Designing a nanobody against a DUF2007 domain-containing protein

The target, a DUF2007 domain-containing protein from Streptosporangiales: MDAIMMLGWLLEHDVNALIRVDAERGGIRPWTFHASGGPQDDRWTVRADAYSAEECLQQVRKALRAHGLDLPEQGS

The starting nanobody: QVQLQESGGGLVQAGGSLRLSCAASGSSISRAPVGWYRQAPGKQREFVAISGDGFTSYAGSVKGRFTISRDNAKNTVYLQMNSLEPEDTAVYYCNVDTPRGEYWGQGTQVTVSA

A model of the two together, with the target as the first chain:
Amino acid sequence: MDAIMMLGWLLEHDVNALIRVDAERGGIRPWTFHASGGPQDDRWTVRADAYSAEECLQQVRKALRAHGLDLPEQGS
Amino acid sequence: QVQLQESGGGLVQAGGSLRLSCAASGSSISRAPVGWYRQAPGKQREFVAISGDGFTSYAGSVKGRFTISRDNAKNTVYLQMNSLEPEDTAVYYCNVDTPRGEYWGQGTQVTVSA
């Protein structure tokens, strides 16, 4: 699953999300993911920071499982 | 094997603060996801917060009031609880998810009075 497909999937599940890369944090986890979801008046939040896009997606998968969201596997 | 010991619970008035500790022994938890969960009488255990390697997440009911943190030198995870409400009253458990298995502490009671 690439990042664009992931953001689309999250949108379908009523999750606000962004992925950002910060070139000034090169070598110190420049990939950042933010999300919020759940009840509109009581939204949970997720933050992940990673060294690569691939690591970021794996951290995101783990974080979202705490909220009952299982991202589809790459290529399935 | 990992053994987890929670501490820091107690009785506090609404609006007050507490800091819970989850101290691990047997193995390092510095890279493992460690979470806090709570269970009030007559209710199902619910997610509160989790800290993993590079990520954090909070339940909506505690965001902005609770902060999870780690001290890897002490092999300990903390939950700072501010602006406590009577609805936060519960037994709080920590949990670690390692390649060898999932481990739970025995819990610490938090009671918030009006």

Residues are numbered sequentially along each chain, not by an antibody scheme. All structures and binding effects described here are computed, and none has been measured.

The site consists of a target strand, W44 to A50, the helix beside it, E55 to H67, and the loop residues R29, D42 and R43. In the starting design, the nanobody's CDR2 runs along the strand, with G54, T56 and Y58 making backbone hydrogen bonds to target D49, R47 and T45. Binder F55 and S57 reach toward the helix, and D53 forms a salt bridge with target R29. From the framework, F47 rests against target A66 and H67, while S61 and K63 hydrogen-bond to the D42 and R43 loop. Each step makes one replacement in the nanobody and is compared with the template, the best design up to that point.

The first step is G54->L in CDR2, and predicted affinity is higher. Glycine offers only its backbone bond to target D49. Leucine keeps this, adds a backbone bond to Q59, and lays its side chain against R29, A50, E55 and Q59. Binder D53 loses its salt bridge with R29 and its own bond to Q59, but burying the leucine against alanine and the carbon stems of polar residues apparently more than compensates. This design becomes the template.

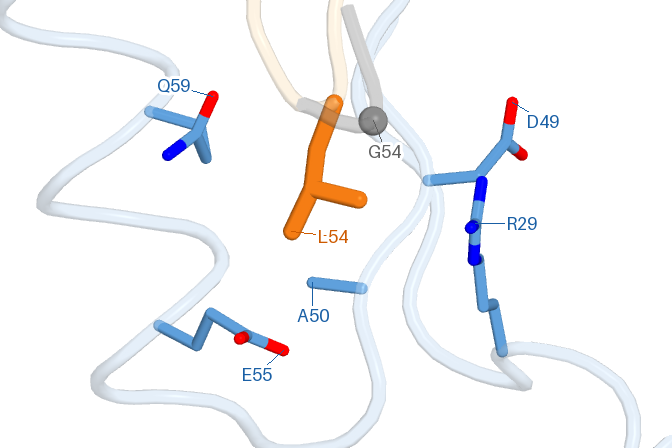
G54->L beside target R29, D49, A50, E55 and Q59, with the old side chain in gray, the new one in orange and target residues in blue. These views use one predicted model apiece and draw its polar contacts as dashes; a bond that most other predictions lack is treated as absent in the text.

Y58->G, further along CDR2, is predicted to bind far worse. The tyrosine pairs with target T45 through its backbone, and with glycine the complex has no reliable placement. Glycine could make the same bond, so the contacts alone do not explain this. Its flexibility, or the missing ring, may leave the strand poorly supported.

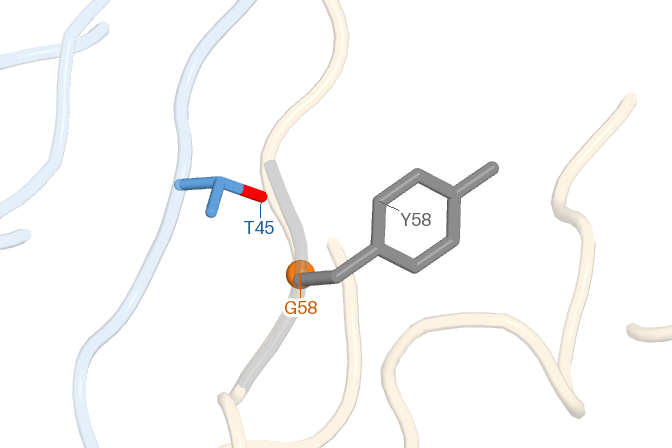
Y58->G beside target T45.

With L54->D comes a large predicted loss. The leucine's contacts with target R29, A50, E55 and Q59 give way to an uncertain binding arrangement. Aspartate is similar in size, but its charge would be costly to bury and would sit near the acidic D49 and E55.

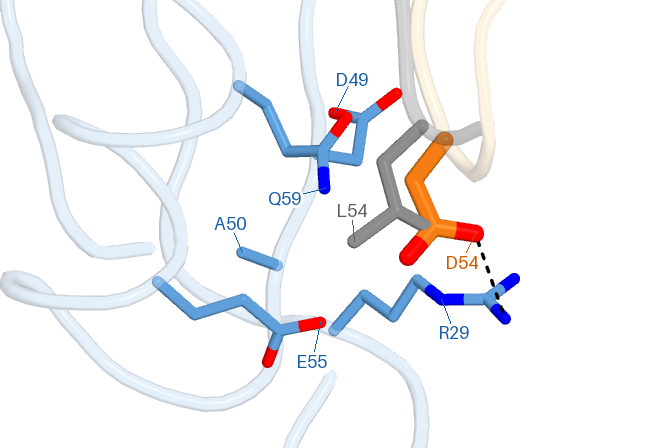
L54->D among target R29, D49, A50, E55 and Q59.

F55->L in CDR2 scores far below the template. The phenylalanine lies between target A48 on the strand and K62 and A63 on the helix, and the leucine variant finds no dependable position. Small alanines leave room for a broad, flat ring, and a smaller aliphatic group probably fills that space poorly.

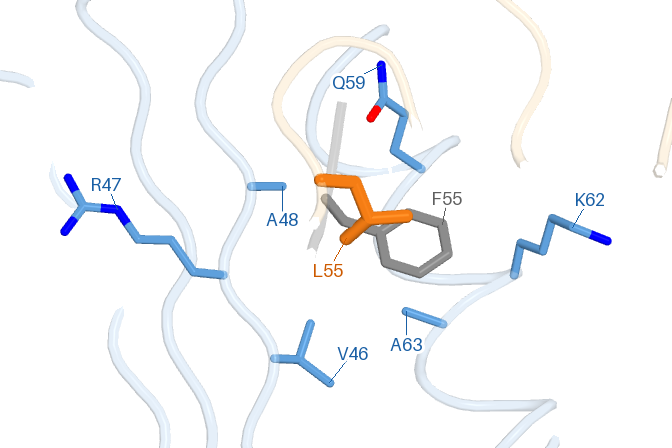
F55->L with target A48, Q59, K62 and A63.

For S57->N, also in CDR2, predicted affinity is much lower. The serine sits against target V46 and hydrogen-bonds to both the T45 backbone and H67, linking strand to helix. No well-defined complex emerges with asparagine, which can make hydrogen bonds but is likely too long for this gap.

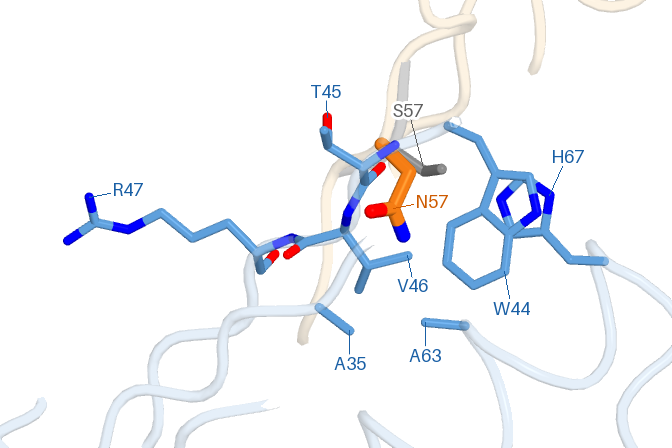
S57->N laid onto the template's pose, near target T45, V46 and H67.

Replacing I50->A at the start of CDR2 leaves predicted binding about level. The isoleucine only grazes target A66, and alanine has no consistent contact. Elsewhere, binder D97 gains a salt bridge with target R65, while binder E46 comes near the similarly charged D42. These shifts may offset each other, and the template keeps I50.

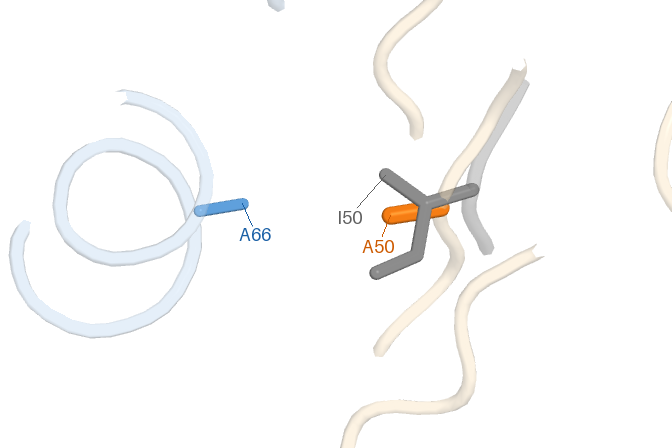
I50->A beside target A66.

S57->D ranks far lower. The serine's bonds to target T45 and H67 are replaced by no clear binding mode. Like asparagine, aspartate needs more room beside V46, and it also cannot ordinarily donate a hydrogen bond to a backbone carbonyl as a hydroxyl can.

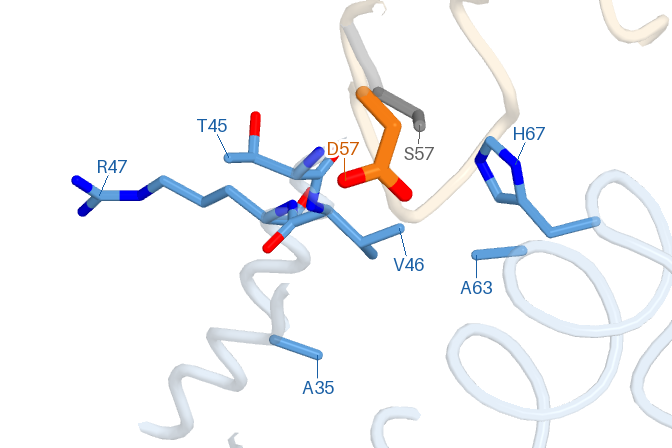
S57->D laid onto the template's pose, near target T45, V46 and H67.

D53->E in CDR2 brings a predicted gain. Both residues only brush target Q59, and the salt bridge with R29 does not return, so the contacts do not account for the result. The longer side chain may suit the loop's own conformation. The template now carries E53 and L54.

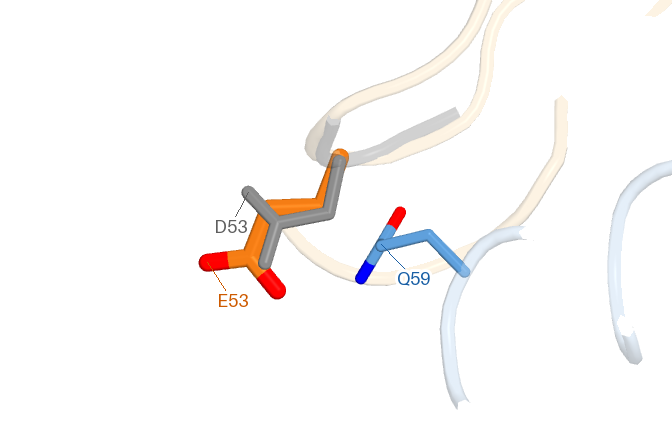
D53->E beside target Q59.

The next step, L54->R, scores below the template. Arginine retains the backbone bonds to target D49 and Q59 and forms a salt bridge with E55. However, it gives up the leucine's contact with A50 and presses against the positively charged R29. With both charges nearby, this patch seems to reward nonpolar contact more than an ion pair.

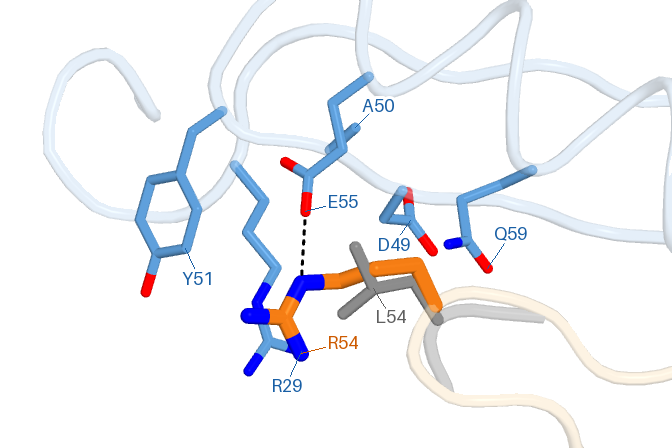
L54->R among target R29, D49, A50, E55 and Q59.

Predicted affinity is much lower with L54->F. The ring touches target R29 and Q59, and the backbone still pairs with D49, but the contacts with A50 and E55 and the backbone bond to Q59 disappear. A rigid ring probably cannot settle where leucine does.

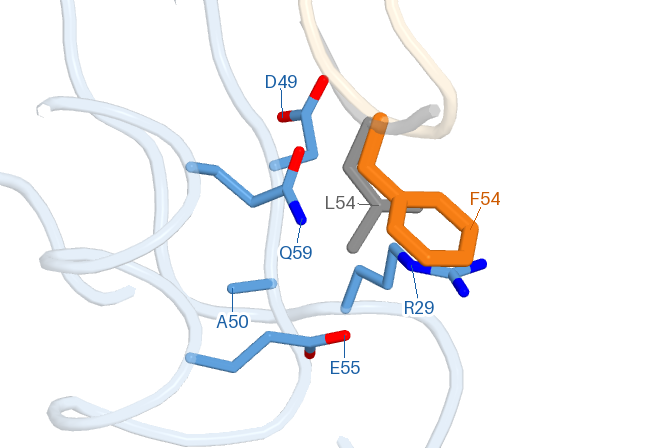
L54->F among target R29, D49, A50, E55 and Q59.

T56->I in CDR2 makes no appreciable difference to predicted binding. Both residues meet the target only through backbone pairing with R47. Both are also branched at the beta carbon, which suits a strand and may explain the tolerance. T56 stays.

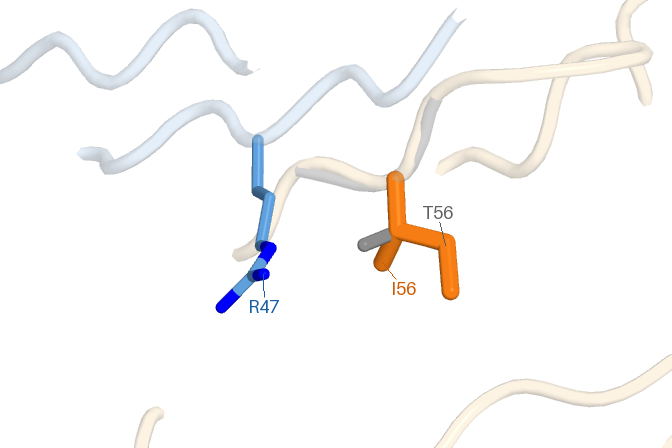
T56->I beside target R47.

L54->I is predicted to bind far worse. Leucine fits against target A50, E55 and Q59, whereas its isomer yields no trustworthy complex. Since size and hydrophobicity hardly change, shape is the likely cause: branching next to the backbone may crowd the site or disfavor the turn of the loop.

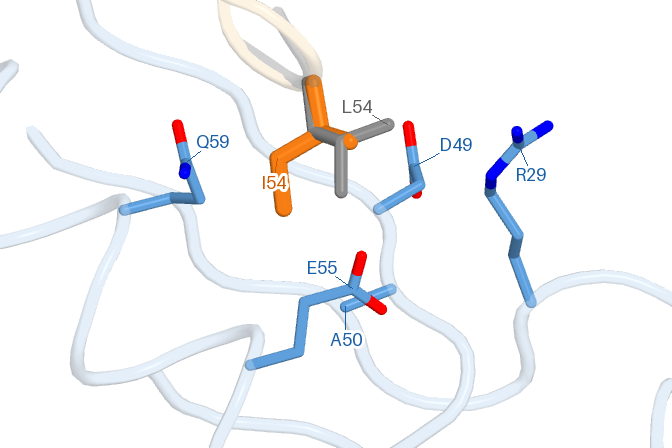
L54->I among target R29, D49, A50, E55 and Q59.

The L54->S variant ranks lower. Serine preserves the backbone bonds, stays against target Q59, and adds side-chain hydrogen bonds to Q59 and the D49 backbone. It is too short to cover A50 and E55, and the new polar bonds seem not to repay that lost surface.

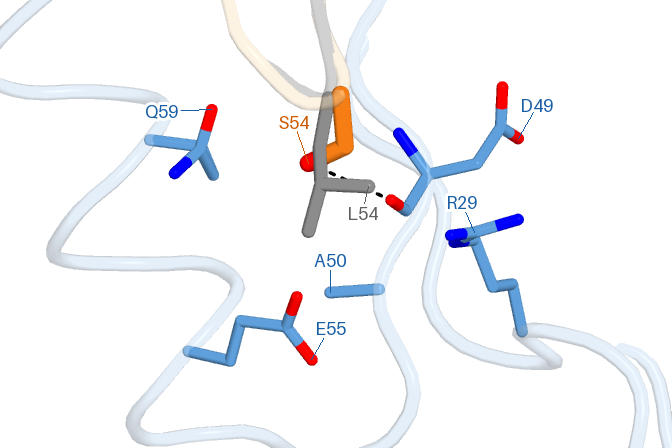
L54->S among target R29, D49, A50, E55 and Q59.

A large predicted loss follows S57->P. The nanobody no longer has a well-determined position on the target. Proline lacks the hydroxyl that reaches target T45 and H67, and its ring would distort the strand between binder T56 and Y58. All the replacements tried here suggest a need for serine's compact hydroxyl.

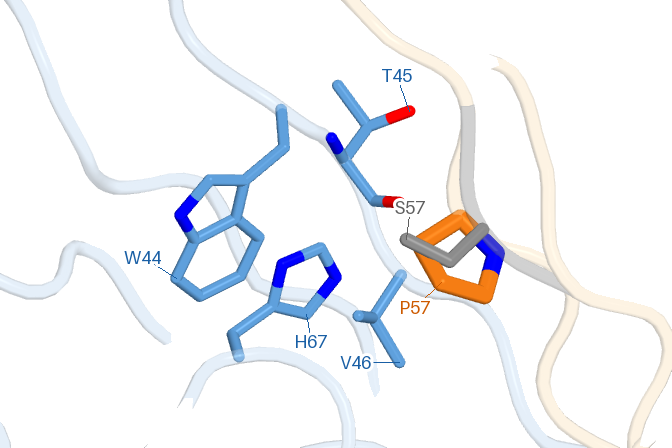
S57->P laid onto the template's pose, near target W44, T45, V46 and H67.

At the end of CDR2, A59->L scores above the template. Alanine makes only glancing contact with target D42, R43 and W44, while leucine rests against D42. Binder S61 also gains a hydrogen bond to D42, and P33 in CDR1 now meets target K62. The gain may therefore come partly from a better seating of the whole nanobody. L59 joins E53 and L54 in the template.

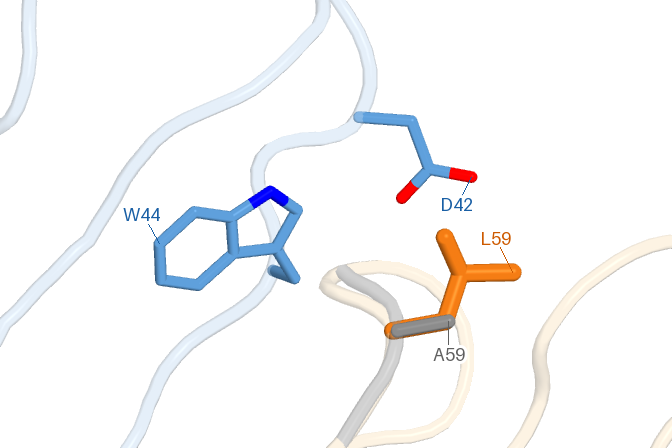
A59->L near target D42 and W44.

T56->I, now on the template containing L59, again ranks about the same. The backbone pairing with target R47 persists and the isoleucine adds no contact, consistent with a side chain that contributes little. The threonine is kept.

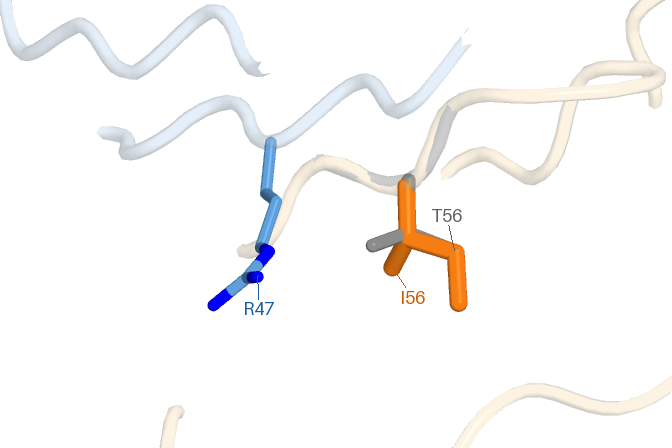
T56->I beside target R47.

With F55->I, predicted affinity is far lower. The ring's contacts with target A48, Q59, K62 and A63 give way to an unresolved binding mode. Taken with the leucine variant, this suggests that the space between strand and helix needs the ring's size and flatness as well as its hydrophobicity.

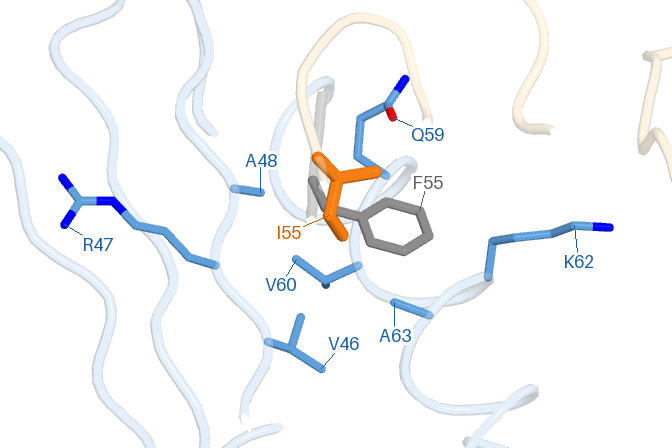
F55->I with target A48, Q59, K62 and A63.

L59->Y gives a large predicted loss. Tyrosine still lies against target D42 and adds a hydrogen bond to it, but binder S61 loses its hydrogen bond to D42, and binder P33 leaves target K62. Binder E46 also moves away from D42, which should ease repulsion yet evidently does not compensate. The ring may be bulky enough to undo the seating that leucine allows.

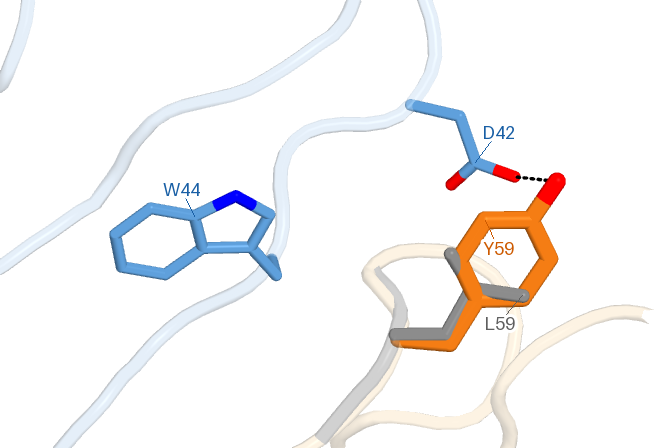
L59->Y near target D42 and W44.

The best design carries D53->E/G54->L/A59->L. It is predicted to bind far better than the starting nanobody, and its interface is modelled with confidence.

Its sequence: QVQLQESGGGLVQAGGSLRLSCAASGSSISRAPVGWYRQAPGKQREFVAISGELFTSYLGSVKGRFTISRDNAKNTVYLQMNSLEPEDTAVYYCNVDTPRGEYWGQGTQVTVSA

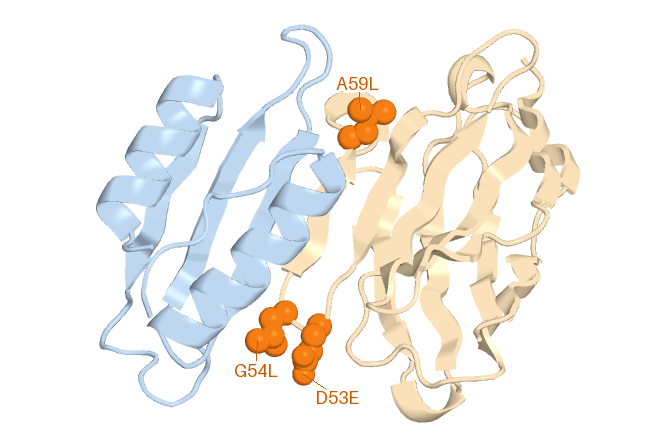
The final complex, with the target in pale blue, the nanobody in pale orange and the side chains that differ from the start as orange spheres.

The predictions favor a binder whose CDR2 pairs with the target strand at T45, R47 and D49 and fits closely against the neighboring helix. At binder position 54 they favor leucine, covering target A50, E55 and Q59. At 55 they favor phenylalanine, spanning A48, Q59, K62 and A63, and at 57 serine, bridging the T45 backbone and H67. Tyrosine is preferred to glycine at 58, and a medium-sized nonpolar leucine at 59 suits the D42 loop. Glutamate ranks above aspartate at 53 for reasons that remain unclear, while positions 50 and 56 tolerate the replacements tried without a predicted gain.

The predictions argue against charged, aromatic, beta-branched or very small residues at 54, aliphatic stand-ins for the ring at 55, larger polar residues or proline at 57, and tyrosine at 59. On this target, an added hydrogen bond or salt bridge is not expected to help when it comes at the cost of close fit.